The starting design was an 84-residue minibinder that laid two helices against a DUF2622 domain-containing protein from Erwiniaceae.

Target sequence: MASFNISIELRGEDDAAADYRRLRSKMSEHGFRHSVSDKTGTHFRLPRDEYTWSGYATRHEVLDKVYLILVEFIPDPGVMVTEAAGRAWRGLKEIDLS

Starting binder sequence: SLEEEIRRLEAEIAEIKASFQRIKANLKARMDAVLDAIESGKGSFRENLRMLARLKQRLYEARQAMLRYVAELRARLRAAKARQ

In silico complex, binder last:
Amino acid sequence: MASFNISIELRGEDDAAADYRRLRSKMSEHGFRHSVSDKTGTHFRLPRDEYTWSGYATRHEVLDKVYLILVEFIPDPGVMVTEAAGRAWRGLKEIDLS
Amino acid sequence: SLEEEIRRLEAEIAEIKASFQRIKANLKARMDAVLDAIESGKGSFRENLRMLARLKQRLYEARQAMLRYVAELRARLRAAKARQ
Repeated sequence: MASFNISIELRGEDDAAADYRRLRSKMSEHGFRHSVSDKTGTHFRLPRDEYTWSGYATRHEVLDKVYLILVEFIPDPGVMVTEAAGRAWRGLKEIDLS
Repeated sequence: SLEEEIRRLEAEIAEIKASFQRIKANLKARMDAVLDAIESGKGSFRENLRMLARLKQRLYEARQAMLRYVAELRARLRAAKARQ
């Protein structure tokens, strides 16, 4: 079981025309969350371009899956995947994912 | 269960292939539109050539991502079937 951060970059016309709500919905359909949780189970919203995923996969498999999700509706997305050793945050908005 | 895992893997392989076919169709339609613009003298010729090259590169990258991901899922599927 490994944990990953996914950073998505939209540029130029892709950024100007971006529907980030649709993007979050598409990512969520495949188990990519726009949130982090602390040890008490409280959820916090990530910065706009950040997502998380946990599971049994390599960072290369996660990258390929995310890229395939995005290129269906975004012609030239940038994607970076980082395997997380841990996370820390401050100032993120608490949310209810229920 | 092992049977549920096998079914899930088979379904994901099929979905990834279908997703690539939709990506391919979309990119080809965009390439056709750029080719039509070039033939009709619409817009900048140099910019249209750059767009066409970019669309071809995206199609190549999407195909490679699909092939790599399917190969990994097939390896997991073989391992699961061997354990039945």

Both binder helices faced a target helix on which Y67, L68 and V71 lay among the charged residues E61, D64, K65 and E72. The binder also reached the target's loops, near Y56 at one end and near P75 and D76 at the other. All structures and binding outcomes described here were computed, and none was measured. Each candidate was made from and compared with the reference, the best design so far, which at first was the starting design.

The first candidate carried Y69→R in the binder's second helix, where the tyrosine had rested against target E61 and K65. Computationally, it bound less favorably than the reference. No reliable pose emerged for it. Arginine might have paired with the glutamate, but it probably made a poor replacement for the flat ring and brought positive charge near target K65.

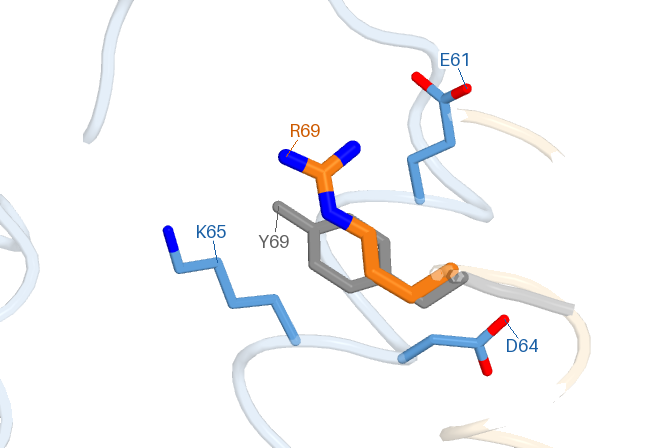
Y69→R is laid onto the reference pose, with the old side chain in gray, the new one in orange, and target E61, D64 and K65 in blue. The close-ups each come from a single predicted structure, whose polar contacts are dashed; the discussion ignores those that don't recur across predictions.

The next candidate combined A65→N and R68→N in the second helix. Binder A65 had sat against target D64 and L68, while R68 had lain along D64 and formed a salt bridge with it. With both substitutions applied, binding was predicted to weaken greatly. The new contacts were uncertain, and the cause could have been the missing charge pair, a larger polar group at position 65, or both.

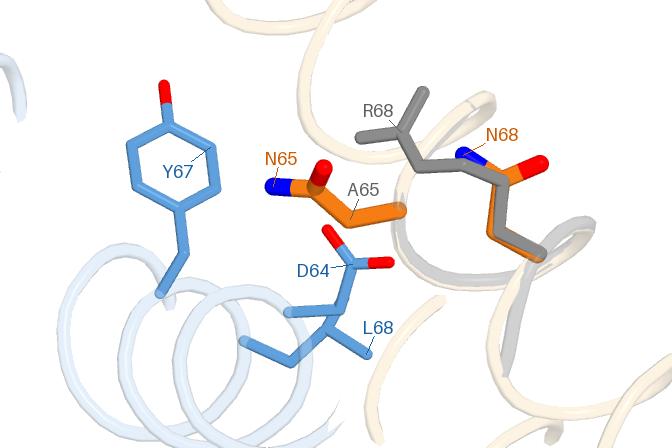
A65→N and R68→N are laid onto the reference pose beside target D64, Y67 and L68.

R76→A shortened a second-helix arginine that had made a hydrogen bond to the backbone of target Y56 and a salt bridge with target E61. The result was that predicted binding deteriorated. The candidate could not be placed with confidence, but a methyl group can form neither interaction, so this end of the helix had probably lost a tether.

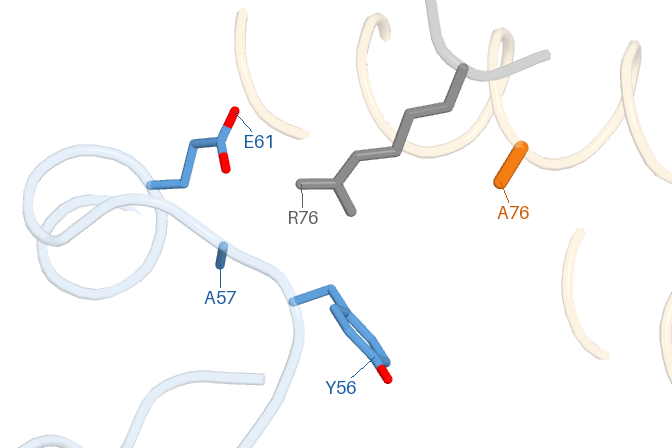
R76→A is shown with target Y56, A57 and E61.

R68→N and Y69→N together replaced the binder's salt bridge to target D64 and the ring that lay against target E61 and K65. This pair hurt modelled binding severely and left the binder's position unresolved. Asparagine is short and neutral, and presumably supplied neither the arginine's charge nor the tyrosine's broad surface, although the share of each was unknown.

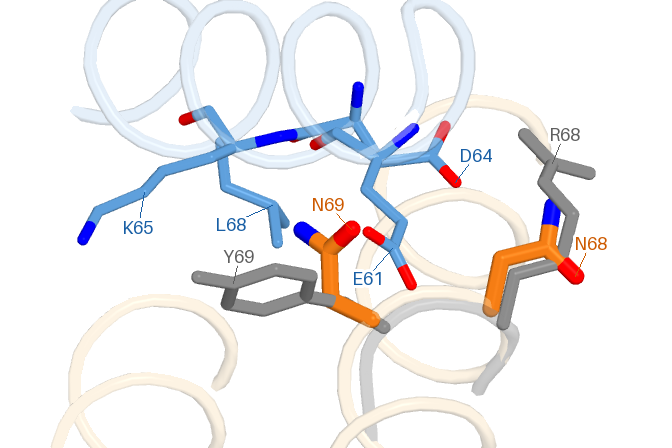
R68→N and Y69→N are superimposed on the reference pose near target E61, D64, K65 and L68.

Another second-helix candidate paired R54→H with R76→F. Binder R54 had no consistent partner, whereas R76 had engaged the target's Y56 backbone and E61. The predicted interaction suffered greatly, and no dependable pose was obtained. Like alanine, phenylalanine lacks the charge and hydrogen-bond donors used at position 76, which offered a plausible explanation, though an effect of H54 could not be excluded.

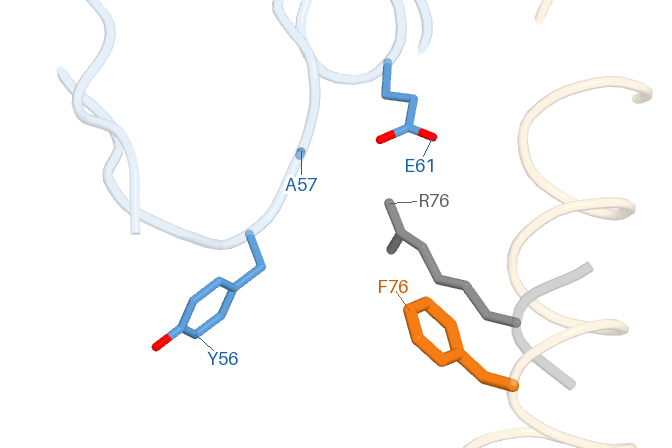
R76→F is shown beside target Y56, A57 and E61.

A65→E changed only the alanine that sat against target D64 and L68. For predicted binding, the substitution was highly detrimental. The glutamate's contacts could not be established, but a longer side chain probably fitted poorly where the helices came so close, and its charge would have been unwelcome beside target D64.

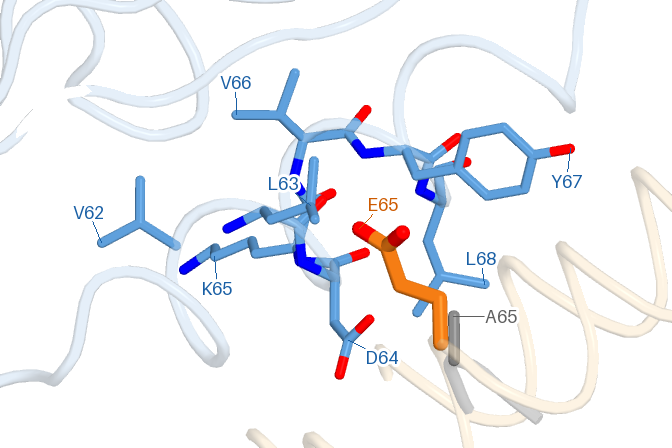
A65→E is laid onto the reference pose along the target stretch from V62 to L68.

In the binder's first helix, N26→D altered an asparagine that had only grazed target E72. In the calculations, this candidate bound far less favorably than the reference and had no well-defined pose. Because aspartate is nearly the same size as asparagine, the likely cause was the exchange of a hydrogen-bond donor for a negative charge next to the target's glutamate.

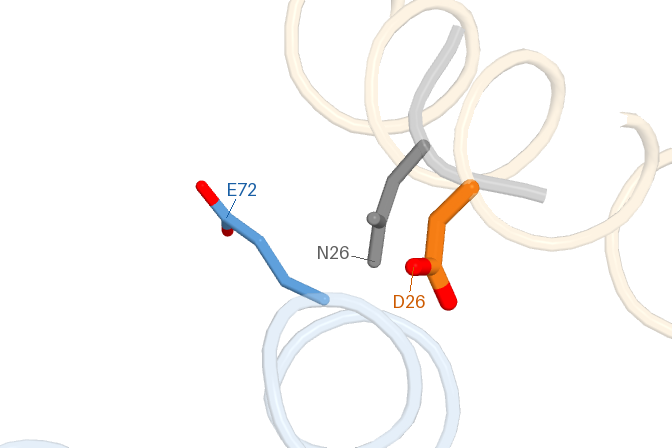
N26→D is shown with target E72.

E15→Q and A65→Y were introduced together. Binder E15, in the first helix, had made no lasting contact, while A65 had met target D64 and L68. Once these were applied, binding was expected to weaken sharply. The modelled arrangement was unreliable, but crowding by the tyrosine would agree with the results for asparagine and glutamate at position 65. The part played by Q15 was not isolated.

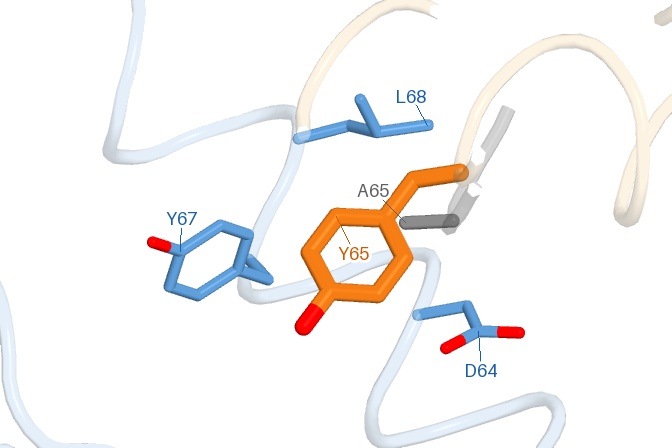
A65→Y is shown among target D64, Y67 and L68.

I23→D replaced a first-helix isoleucine that had nestled among target L68, V71 and E72. The outcome was a large deterioration in predicted binding. No trustworthy contacts could be assigned to the aspartate, which probably gave up nonpolar packing on the leucine and valine while placing a negative charge beside target E72.

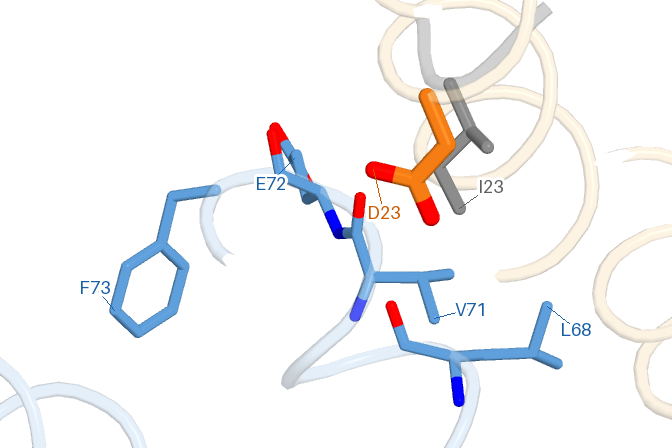
I23→D is superimposed on the reference pose near target L68, V71, E72 and F73.

E72→A removed a glutamate from the binder's second helix that had pressed against target E61, with the two negative charges close together. This substitution helped modelled binding greatly, and the candidate became the reference. The alanine still touched target E61. Elsewhere, binder R54 gained a salt bridge with target D76, and binder R58 came against target V71. Relief of charge repulsion, with the local contact preserved, was the most likely explanation.

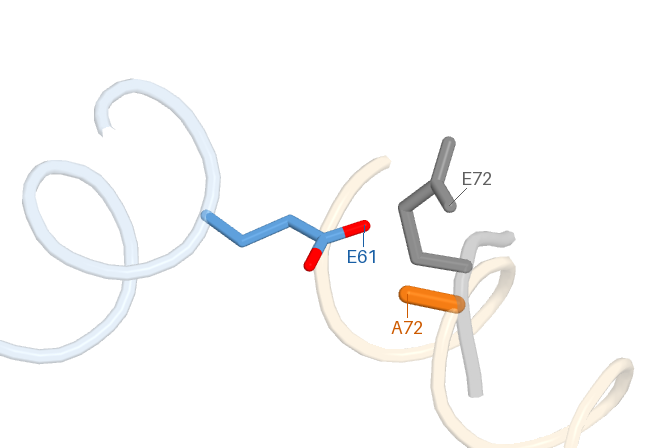
Binder E72→A is shown with target E61.

On that background, I16→T was combined with M51→K. Binder I16, in the first helix, had only brushed target K65 and L68 in the new reference, and M51, in the second, had no regular partner. The predicted interaction benefited, and both substitutions were carried forward. T16 lightly touched target L68, and K51 made no persistent contact. Binder R54 lost its salt bridge with target D76, while R58 lost a hydrogen bond to target Y67 and its packing against V71. These contacts did not explain the gain, and neither substitution could be credited alone.

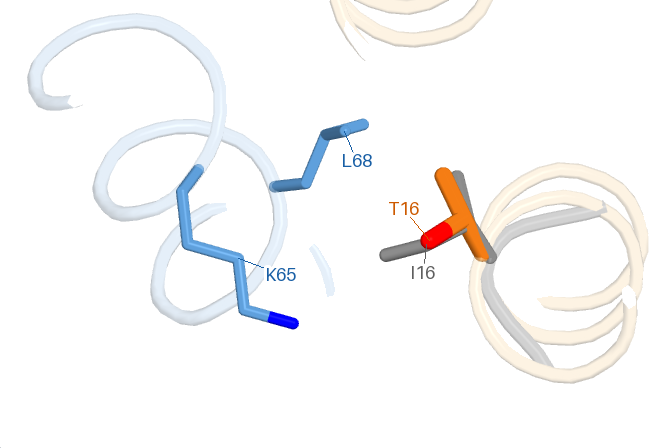
I16→T is shown beside target K65 and L68.

I23→H and N26→F changed two first-helix positions, the former seated on target L68, V71 and E72 and the latter just reaching E72. For computed binding, the pair was strongly detrimental. H23 touched target V71 and hydrogen-bonded to its backbone but no longer met L68 or E72, and F26 found no stable partner. Packing was also lost between binder R22 and target E72, and between binder R30 and target P75. The polar histidine ring may have suited the patch poorly, though F26 could also have contributed.

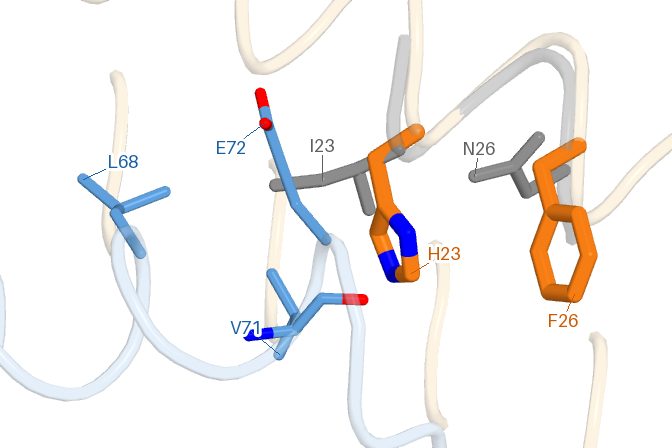
I23→H and N26→F are shown with target L68, V71 and E72.

R58→I exchanged a second-helix arginine that had formed a salt bridge with target D76. Predicted binding improved, and this candidate became the reference. The isoleucine lay against target V71, P75 and D76, while binder R54 regained its salt bridge with D76. A branched nonpolar side chain probably suited the valine and proline surface, and the arginine one helical turn away could take over the charge pairing.

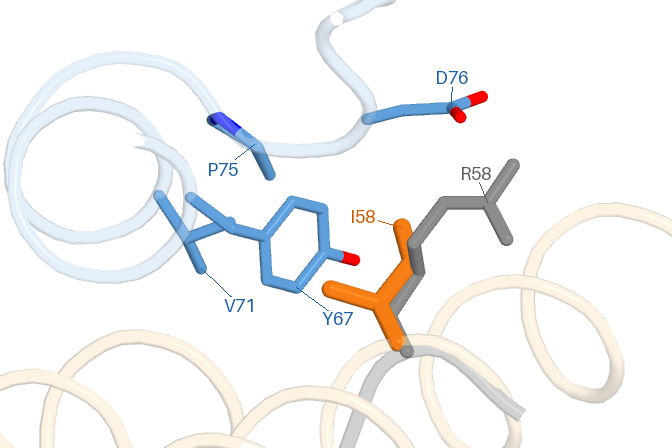
R58→I is shown among target Y67, V71, P75 and D76.

R30→T shortened a first-helix arginine that had leaned on target P75. It made little difference to modelled binding and was not retained. The threonine had no sustained contact with the target, but binder L27 now met P75, which may have compensated for the arginine.

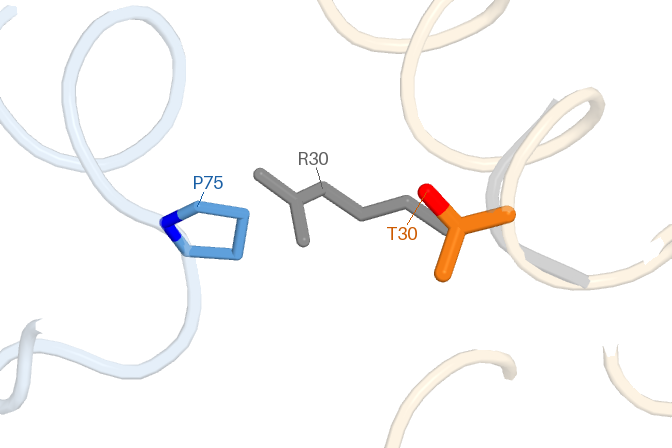
R30→T is shown with target P75.

I23→Y placed an aromatic residue where the binder's isoleucine had contacted target L68, V71 and E72. The computed interaction suffered heavily. Of those partners, the tyrosine kept only V71. Binder Y69 gained contact with target L68, but binder R22 and I58 lost their packing against target E72 and V71, respectively, and binder N26 lost a hydrogen bond to the backbone of target E72. The ring was probably too large for the site and disturbed its neighbors.

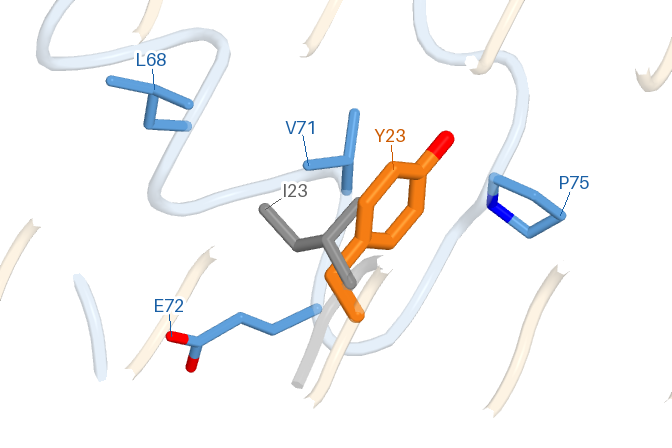
I23→Y is shown near target L68, V71, E72 and P75.

S19→H and I58→K altered both helices. Binder S19 had hydrogen-bonded to target E72, and I58 had covered target V71, P75 and D76. Computationally, the candidate bound much less favorably than the reference. H19 lay against target H30, L68 and I69, while K58 touched target V71 and hydrogen-bonded to the backbone of I74. Target E72 lost its interactions with binder positions 19, 22 and 26. Disruption of that polar network and reduced nonpolar packing at position 58 were both plausible causes.

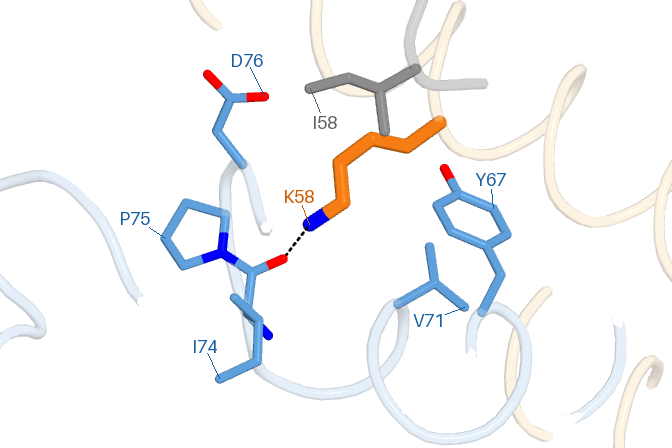
I58→K is shown among target Y67, V71, I74, P75 and D76.

E61→V replaced a glutamate in the binder's second helix that had rested on target Y67. With this substitution, binding was expected to remain about the same, and the reference was kept. Valine also lay against Y67, suggesting that this contact depended more on the side chain's carbon atoms than on its charge.

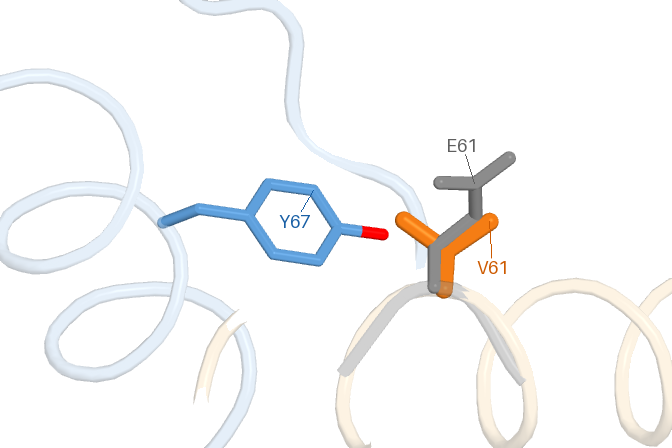
Binder E61→V is shown with target Y67.

The best design overall carried I16→T, M51→K, R58→I and E72→A. It was predicted to bind far better than the starting design, and its interface was modelled with confidence.

Final binder sequence: SLEEEIRRLEAEIAETKASFQRIKANLKARMDAVLDAIESGKGSFRENLRKLARLKQILYEARQAMLRYVAALRARLRAAKARQ

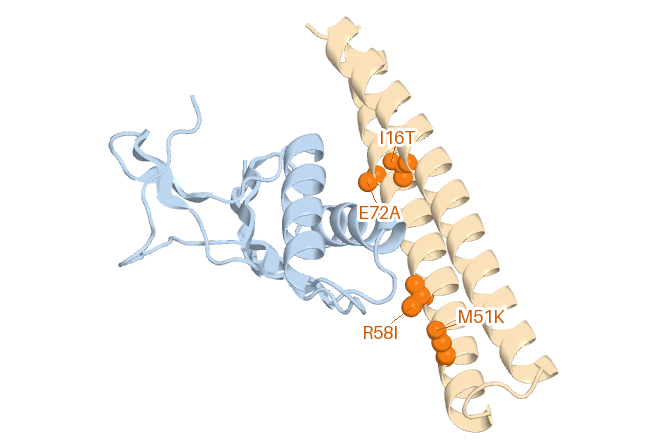
The whole final complex is shown with the target in pale blue, the binder in pale orange, and the side chains that differ from the start as orange spheres.

Taken together, the predictions favored a binder with compact nonpolar side chains along the target's L68, V71 and P75. Isoleucine suited binder positions 23 and 58, and alanine suited position 65. Every candidate with a charged or ring-bearing residue at 23, or a larger residue at 65, fared much worse. Around this core, the predictions favored tyrosine at binder position 69 and arginine at 76, the latter reaching target E61 and the Y56 backbone. The preferred design also paired binder R68 with target D64, R54 with target D76 and E12 with target K65, and surrounded target E72 with binder S19, R22 and N26, although of these only N26 was varied alone.

The clearest thing to avoid was negative charge facing the target's acidic residues. Acidic side chains were disfavored at binder positions 23 and 26 near target E72, at 65 near target D64, and at 72 near target E61, where alanine was much preferred. Binder positions 30 and 61 appeared more tolerant, accepting threonine and valine, respectively, with little change in predicted binding.